Recognition of a DUF2188 domain-containing protein by an antibody Fv

The antibody covered a mixed surface of its target, a DUF2188 domain-containing protein from Bacteroidaceae. Strands and loops offered exposed backbone and aromatic side chains, while a neighboring helical stretch carried acidic residues. All structures and outcomes described here were computed rather than measured, and real binding may differ.

Target sequence: MKTYDIYFSDGSSSDNKGFFIRTEEKAIRMAEDMLVKGNSYIEDYAGGTISVVDSEGNTVWSKPIPVQ

Starting antibody, numbered sequentially along each chain: VH: QVQLVQSGAEVKKPGASVKVSCKASGYTFTVFYMHWVRQAPGQGLEWMGTIEILLGLQNYAQKFQGRVSMTRDTSTSTVYMELSSLRYEDTAVYYCARDNPFGYYDSDSYSNEALYYWGQGTLVTVSS VL: QSVLTQPASVSGSPGQSITISCTGTSSDIFRRNSISWYQQHPGKAPKLMIYEYSKLASGVSSRFSGSKSGNTASLTISGLQAEDEADYYCFSYLRKGKLVFGGGTKLTVL

Predicted starting complex, target first:
């Protein structure tokens, strides 16, 4: 069964949440909520990329992280 | 049960490289980070870096940037740490350590940043 | 040197309580509540005691507790026992996937 996690990158550094999210739709909703509410990942990776990655290593959704 | 078994002690000369292995068992290898931590004799713990296993992504402490390389082999559930251009002060016990895997889906939990399981340590001695 | 400052040593008598501090160099180092504490006896690998600044790791005595205020995290050991004599380290997320240990504190039980 596929699971999903959320990754952050600025091209030279990266992080992921380490979650086992069971549906793609929930993972995307959580990632979009992080973009709206902010958190330390969004602050650290401003100008970079937030992505949803499945348990096979495929990126299934991605958006830029705004500067500021 | 989770086990992290490291390769045996090594003696190296200055300028050489060392590659320490850490074989993981008892869990799904690709879903966790592996950290490398060292401890020189009589000194404190020093975080060297992390490898995220699924994508093979690394983050290194700045002190080791350019000298350390962390890799993994998913077919053998093994991570490697290679430290090059060895100096006498690199004499230390090197540990692999796995994060605490249980993050929460709906929160800003950062539980993957605690080192719950540790290997037995690998002594690397740098001497002429 | 480490961005997390711990006292080099602390001491206490059996039955007493002691507190070990871990102070960050900037106000935002602990913003992720990712502070953890490790106990290390001589010749052994470290053992996780506290994670997420205040949560007890599995199998750890409730005599151990953790807290934070501002840029200082604290480990408190109540009812000191001889086996608590060890080195103690705080560990925290710094930024962009980088983490750091404090310098360590040697606890002596007199």
């Amino acid at each position: 069964m596929k699971t999903y996690d959320i990754y952050f990158s600025d091209g030279s550094s990266s992080d992921n949440k380490g979650f086992f999210i069971r549906t793609e739709e929930k993972a995307i909703r959580m990632a979009e909520d992080m973009l709206v509410k902010g958190n330390s990942y969004i602050e650290d990776y401003a100008g970079g990329t937030i992505s949803v990655v499945d348990s096979e290593g495929n990126t299934v959704w991605s958006k830029p992280i705004p500067v500021q | 049960q989770v086990q992290l078994v490291q390769s045996g002690a090594e003696v190296k000369k200055p300028g050489a490289s060392v590659k320490v292995s850490c074989k993981a068992s008892g869990y799904t290898f690709t879903v966790f980070y592996m950290h490398w931590v060292r401890q020189a004799p009589g000194q404190g713990l020093e975080w060297m870096g992390t490898i995220e296993i699924l994508l093979g992504l690394q983050n290194y402490a700045q002190k080791f940037q350019g000298r350390v390389s962390m890799t993994r082999d998913t077919s053998t559930s093994t991570v490697y740490m290679e430290l090059s251009s060895l100096r006498y002060e690199d004499t230390a016990v090197y540990y692999c350590a796995r994060d605490n895997p249980f993050g929460y889906y709906d929160s800003d939990s950062y539980s993957n940043e605690a080192l719950y399981y540790w290997g037995q340590g690998t002594l690397v001695t740098v001497s002429s | 040197q480490s961005v997390l400052t711990q006292p080099a040593s602390v001491s206490g008598s059996p039955g007493q309580s002691i507190t070990i501090s871990c102070t960050g160099t900037s106000s935002d180092i602990f913003r992720r509540n990712s502070i953890s504490w490790y106990q290390q006896h001589p010749g052994k690998a470290p053992k996780l005691m506290i994670y997420e600044y205040s949560k007890l790791a599995s199998g750890v005595s409730s005599r151990f507790s953790g807290s934070k205020s501002g840029n200082t995290a604290s480990l408190t050991i109540s009812g000191l026992q001889a086996e608590d004599e060890a080195d103690y380290y705080c560990f925290s997320y710094l930024r962009k996937g980088k983490l750091v240990f404090g310098g360590g504190t040697k606890l002596t039980v007199l």

In the starting model, heavy-chain Leu54, Leu55 and Leu57 lay across the patch formed by target Tyr7, Ser55 and Gly57, and heavy-chain Val31 and Phe32 rested on target Phe20. Light-chain Arg31, Arg95 and Lys96 faced the acidic group of target Asp10, Glu43 and Asp44. This antibody was the first lead, and each design was built on the current lead and compared with it.

The first design, heavy-chain Asp106 to Tyr with Tyr110 to Asn, would be expected to bind about as tightly as the current lead. Heavy-chain position 106 traded a salt bridge with target Lys26 for a hydrogen bond from its backbone to target Lys17. Heavy-chain Asn110 hydrogen-bonded to target Tyr41, where the old ring had packed, and to the backbone of target Asn16. Gains and losses apparently balanced, and neither mutation was kept.

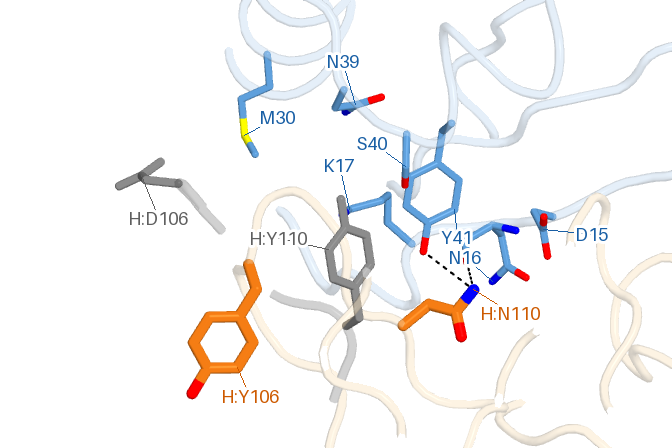
Heavy-chain Asp106 to Tyr and Tyr110 to Asn, with old side chains in gray, new ones in orange, and target residues including Asn16, Lys17 and Tyr41 in blue. Throughout, dashed lines are the polar contacts of just the one model drawn; the text goes by what most predictions agree on, which may be fewer bonds.

Following heavy-chain Leu54 to Asp and Leu55 to Pro, the antibody was predicted to bind far less tightly. The leucines had covered target Tyr7, Ser55 and Gly57, and the variant could not be placed reliably on the target. Burying a carboxylate is costly and proline restricts a loop's backbone, so either mutation might have been responsible.

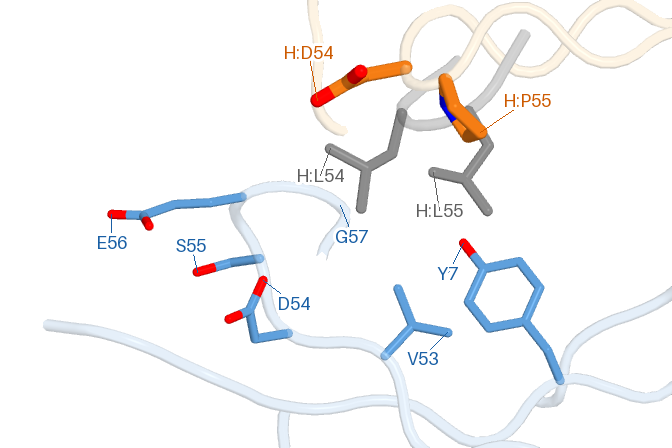
Heavy-chain Leu54 to Asp and Leu55 to Pro, with target Tyr7 and Val53 through Gly57.

When heavy-chain Leu57 to Lys was modeled, the stability of the complex was essentially unaffected. The leucine had leaned on target Tyr7, whereas the lysine only grazed target Ser14. That packing therefore seemed to contribute little, and the current lead stood.

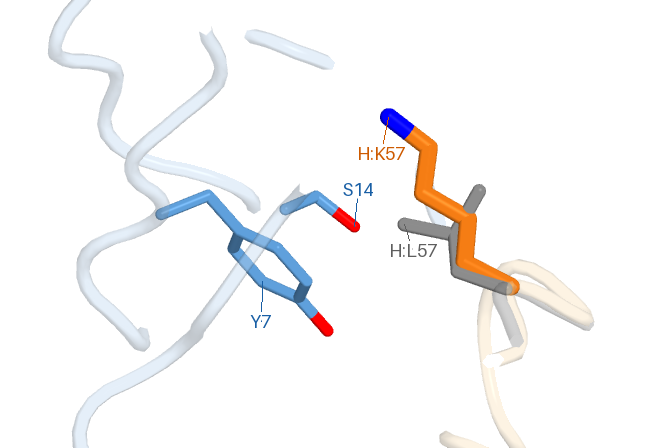
Heavy-chain Leu57 to Lys, with target Tyr7 and Ser14.

Next came heavy-chain Leu57 to Tyr with Ser107 to Gly, and predicted binding held. The larger ring reached target Ser14 as well as Tyr7, while the glycine gave up the serine's faint contact with target Lys17 and Phe19. Elsewhere, light-chain Arg95 lost its salt bridge to target Asp44. With no net gain, the pair was set aside.

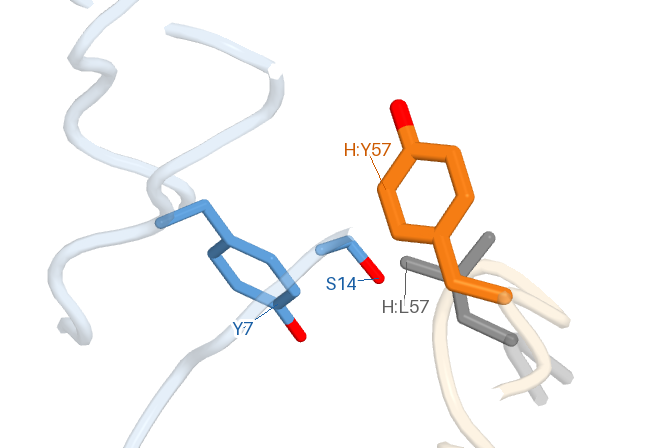
Heavy-chain Leu57 to Tyr, with target Tyr7 and Ser14.

The computed affinity of the design carrying heavy-chain Leu55 to Met and Asp108 to Tyr was maintained. Methionine lay against target Tyr7 and Gly57 as leucine had, suggesting that a similar nonpolar side chain could serve there. Heavy-chain position 108 stayed peripheral, brushing target Phe19 instead of Lys17 and Asn39. The current lead was unchanged.

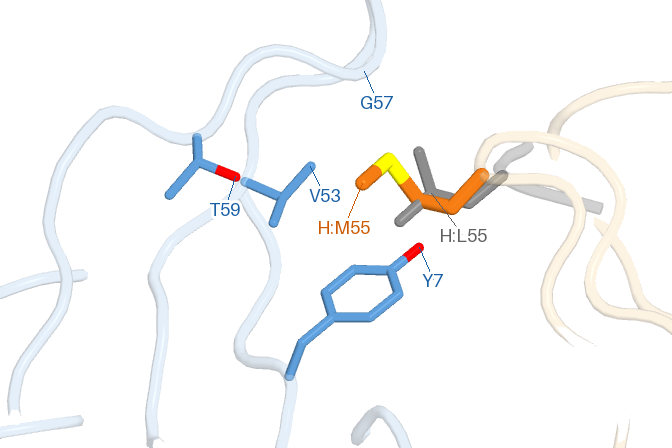
Heavy-chain Leu55 to Met, with target Tyr7, Val53, Gly57 and Thr59.

For light-chain Tyr93 to Arg, binding was expected to be stronger than the current lead's. The tyrosine had rested against target Asp15 and hydrogen-bonded to it, and the arginine formed a salt bridge instead. Light-chain Lys96 also gained packing against target Asp10. A positive charge probably suited this acidic region better than a neutral phenol, and the design became the current lead.

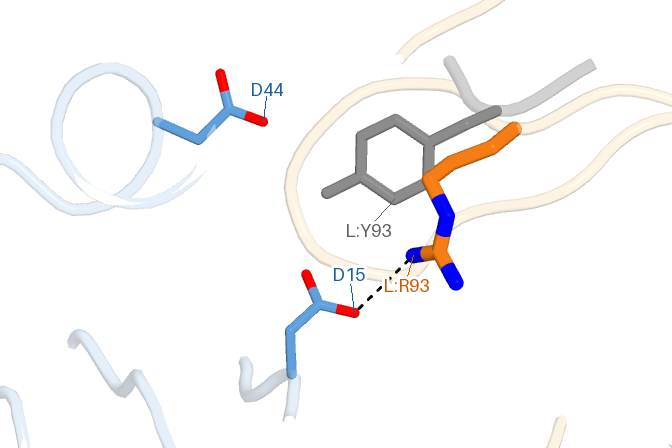
Light-chain Tyr93 to Arg, with target Asp15 and Asp44.

One would expect the light-chain Lys96 to Ser design to bind far more weakly than the current lead. The lysine had paired with target Asp10 and lain along target Ser13, Asp44 and Tyr45, and without it no dependable binding arrangement emerged. Serine offers neither the charge nor the reach, and both may have mattered.

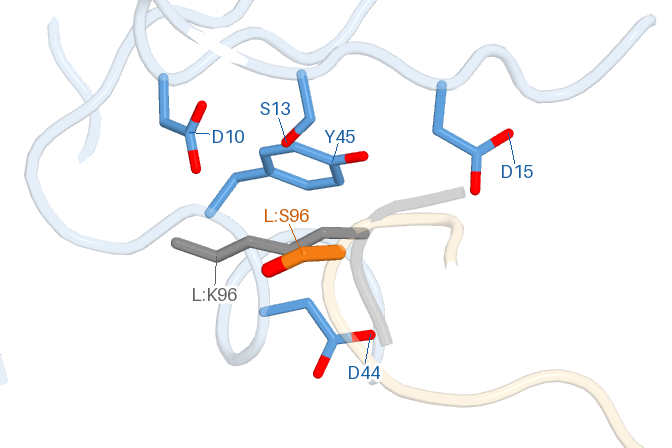
Light-chain Lys96 to Ser, with target Asp10, Ser13, Asp15, Asp44 and Tyr45.

After light-chain Arg32 to Lys and Arg95 to Lys, the antibody was predicted to bind less tightly. Light-chain Lys32 still met target Ser40 and Tyr41, and light-chain Lys95 still touched target Asp44, but neither kept its arginine's salt bridge to that aspartate. Losing these bridges together was a plausible cause. Lysine preserves the charge but lacks the broad guanidinium group that pairs so readily with a carboxylate.

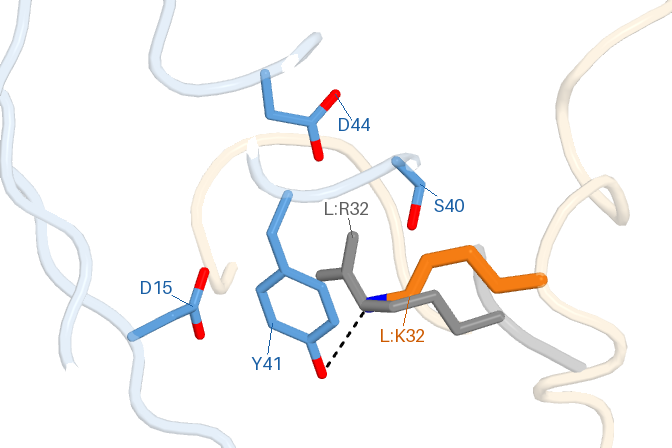
Light-chain Arg32 to Lys, with target Asp15, Ser40, Tyr41 and Asp44.

When heavy-chain Tyr33 to Asn, Pro101 to Arg and Glu113 to Gln were modeled together, the complex was stabilized. Where proline had only skimmed target Gly18, arginine formed a salt bridge with target Asp5, hydrogen-bonded to the backbone of target Gly18 and Phe19, and lay against target Phe20. Heavy-chain Asn33 kept a hydrogen bond to target Asn16 but lost the ring's packing, and heavy-chain position 113 had no lasting contact in either form. The arginine seemed the likeliest contributor, although it was never tested alone. All three mutations were carried forward.

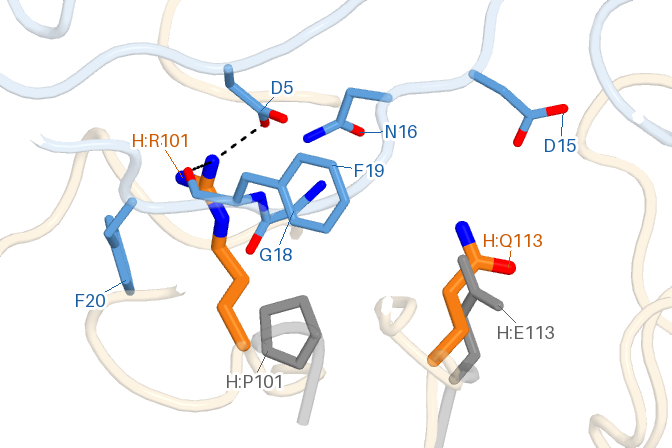
Heavy-chain Pro101 to Arg and Glu113 to Gln, with target residues including Asp5, Gly18, Phe19 and Phe20.

The next design paired heavy-chain Asp106 to Leu with light-chain Arg95 to Tyr, and computed binding held. In these models, neither side chain at heavy-chain position 106 engaged the target consistently. The tyrosine stayed against target Asp44 without the salt bridge, which suggested that this bridge alone was dispensable. Neither mutation was adopted.

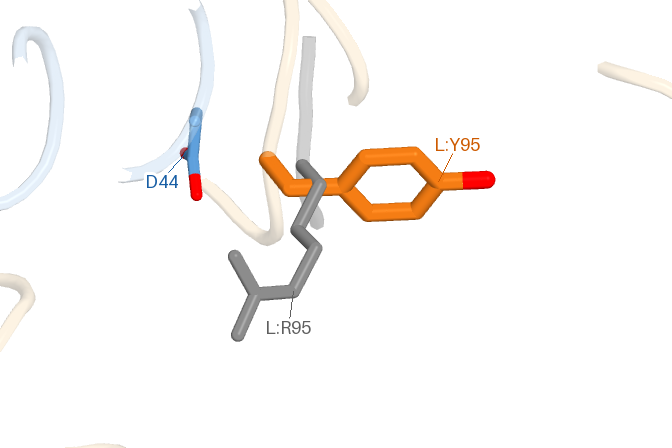
Light-chain Arg95 to Tyr, with target Asp44.

The predicted affinity of the heavy-chain Tyr105 to Asp design was maintained. The ring had made only glancing contact with target Phe19 in the current lead, and the aspartate found no stable partner. There was apparently little to lose, and the tyrosine stayed.

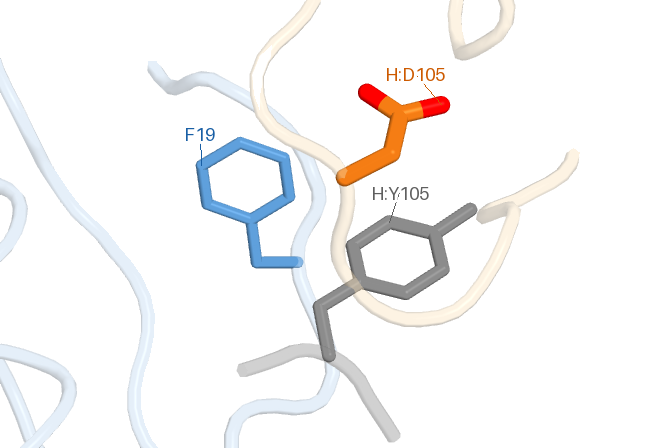
Heavy-chain Tyr105 to Asp, with target Phe19 and the old binder superimposed on the new pose.

For heavy-chain Glu52 to Asn with Tyr104 to Arg, binding was expected to be stronger than the current lead's. Asparagine kept the glutamate's hydrogen bond and packing with target Tyr7, and arginine just reached target Phe20 from a previously unengaged position. Heavy-chain Arg101 gained a hydrogen bond to the backbone of target Asn16 but lost its bridge to target Asp5. The contacts did not clearly explain the gain, though a more positive antibody may have suited the acidic surface. This design became the current lead.

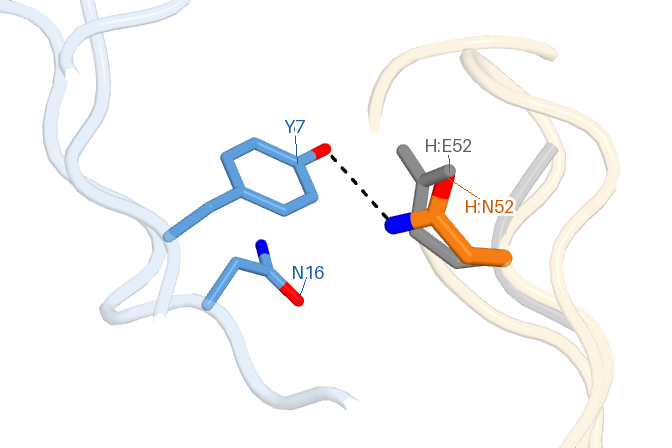
Heavy-chain Glu52 to Asn, with target Tyr7 and Asn16.

One would expect the light-chain Arg32 to Gln design to bind about as tightly as the current lead. Glutamine lost the salt bridge to target Asp44 but preserved the hydrogen bond to target Ser40 and the packing against target Tyr41. Light-chain Arg95 remained available to the aspartate, which may explain the contrast with the lysine pair. The mutation was not retained.

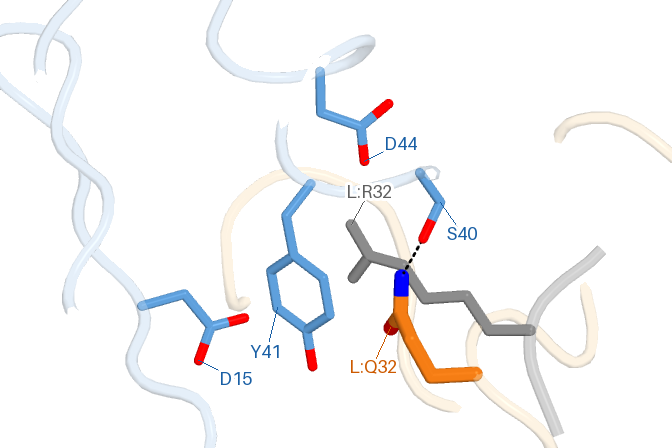
Light-chain Arg32 to Gln, with target Asp15, Ser40, Tyr41 and Asp44.

Following heavy-chain Leu54 to His, Leu55 to Met and Arg104 to Asn, the antibody was predicted to bind far less tightly. Histidine gained a hydrogen bond to target Tyr7 but left target Glu56, methionine lost contact with target Gly57, and asparagine remained at the fringe. Because the methionine had been tolerated earlier, suspicion fell on the more polar residue at heavy-chain position 54, although removing the arginine could also have contributed.

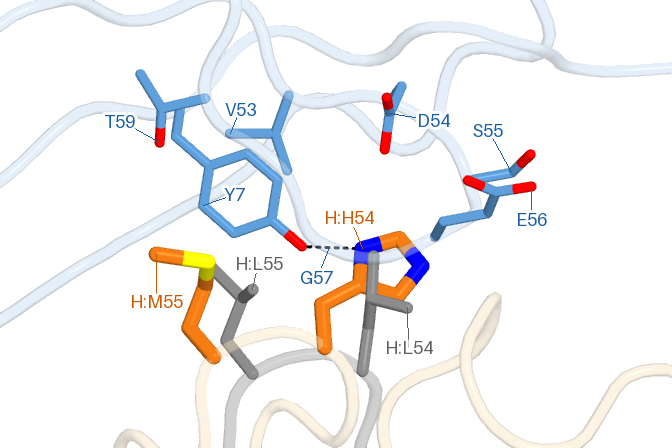
Heavy-chain Leu54 to His and Leu55 to Met, with target residues including Tyr7, Val53, Glu56 and Gly57.

When heavy-chain Asn52 to Val and Phe102 to Tyr were modeled with light-chain Arg32 to Ser, the complex was destabilized. Valine touched target Tyr7 without the hydrogen bond, and tyrosine rested on target Phe20 as phenylalanine had. Serine, unlike the earlier glutamine, lost hold of target Ser40 and Tyr41 as well as Asp44. The missing polar contacts on either chain might have accounted for the decline.

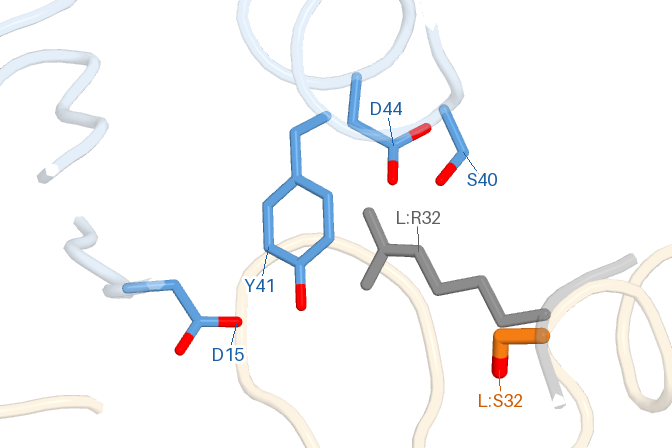
Light-chain Arg32 to Ser, with target Asp15, Ser40, Tyr41 and Asp44.

The best design overall combined light-chain Tyr93 to Arg with heavy-chain Tyr33 to Asn, Glu52 to Asn, Pro101 to Arg, Tyr104 to Arg and Glu113 to Gln. It was predicted to bind far better than the starting antibody, and its interface was modeled with confidence.

Final sequence: VH: QVQLVQSGAEVKKPGASVKVSCKASGYTFTVFNMHWVRQAPGQGLEWMGTINILLGLQNYAQKFQGRVSMTRDTSTSTVYMELSSLRYEDTAVYYCARDNRFGRYDSDSYSNQALYYWGQGTLVTVSS VL: QSVLTQPASVSGSPGQSITISCTGTSSDIFRRNSISWYQQHPGKAPKLMIYEYSKLASGVSSRFSGSKSGNTASLTISGLQAEDEADYYCFSRLRKGKLVFGGGTKLTVL

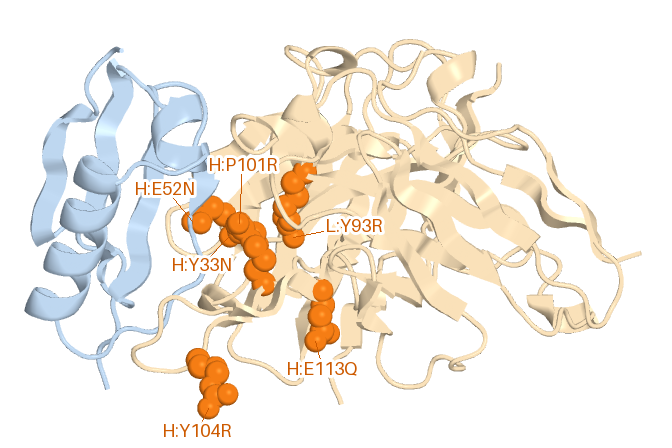
The whole final complex, with the target in pale blue, the antibody in pale orange and the side chains that differ from the start as orange spheres.

Taken together, the predictions favored long, positively charged side chains facing the target's acidic residues. The clearest evidence came from single mutations, which supported lysine at light-chain position 96, beside target Asp10, and arginine at light-chain position 93. Arginine at heavy-chain position 101 also appeared useful. In the final model it, rather than light-chain Arg93, bridged to target Asp15, so individual pairings were less certain than the preference for positive charge. Near target Asp44, the predictions favored keeping arginine at light-chain position 32 or 95, with the former residue long and polar enough to reach target Ser40 and Tyr41.

Around target Tyr7 and Gly57, the models favored leucine at heavy-chain position 54, leucine or methionine at 55, and a neutral hydrogen-bonding residue at 52, although these inferences rested on combined mutations. Heavy-chain Val31 and Phe102 supplied nonpolar cover for target Phe20, while heavy-chain positions 57, 105 through 108 and 110 tolerated the substitutions tried without predicted benefit. The predictions argued against shortening light-chain Lys96 to serine, exchanging light-chain Arg32 and Arg95 together for lysine, and putting polar residues or proline in place of heavy-chain Leu54 and Leu55.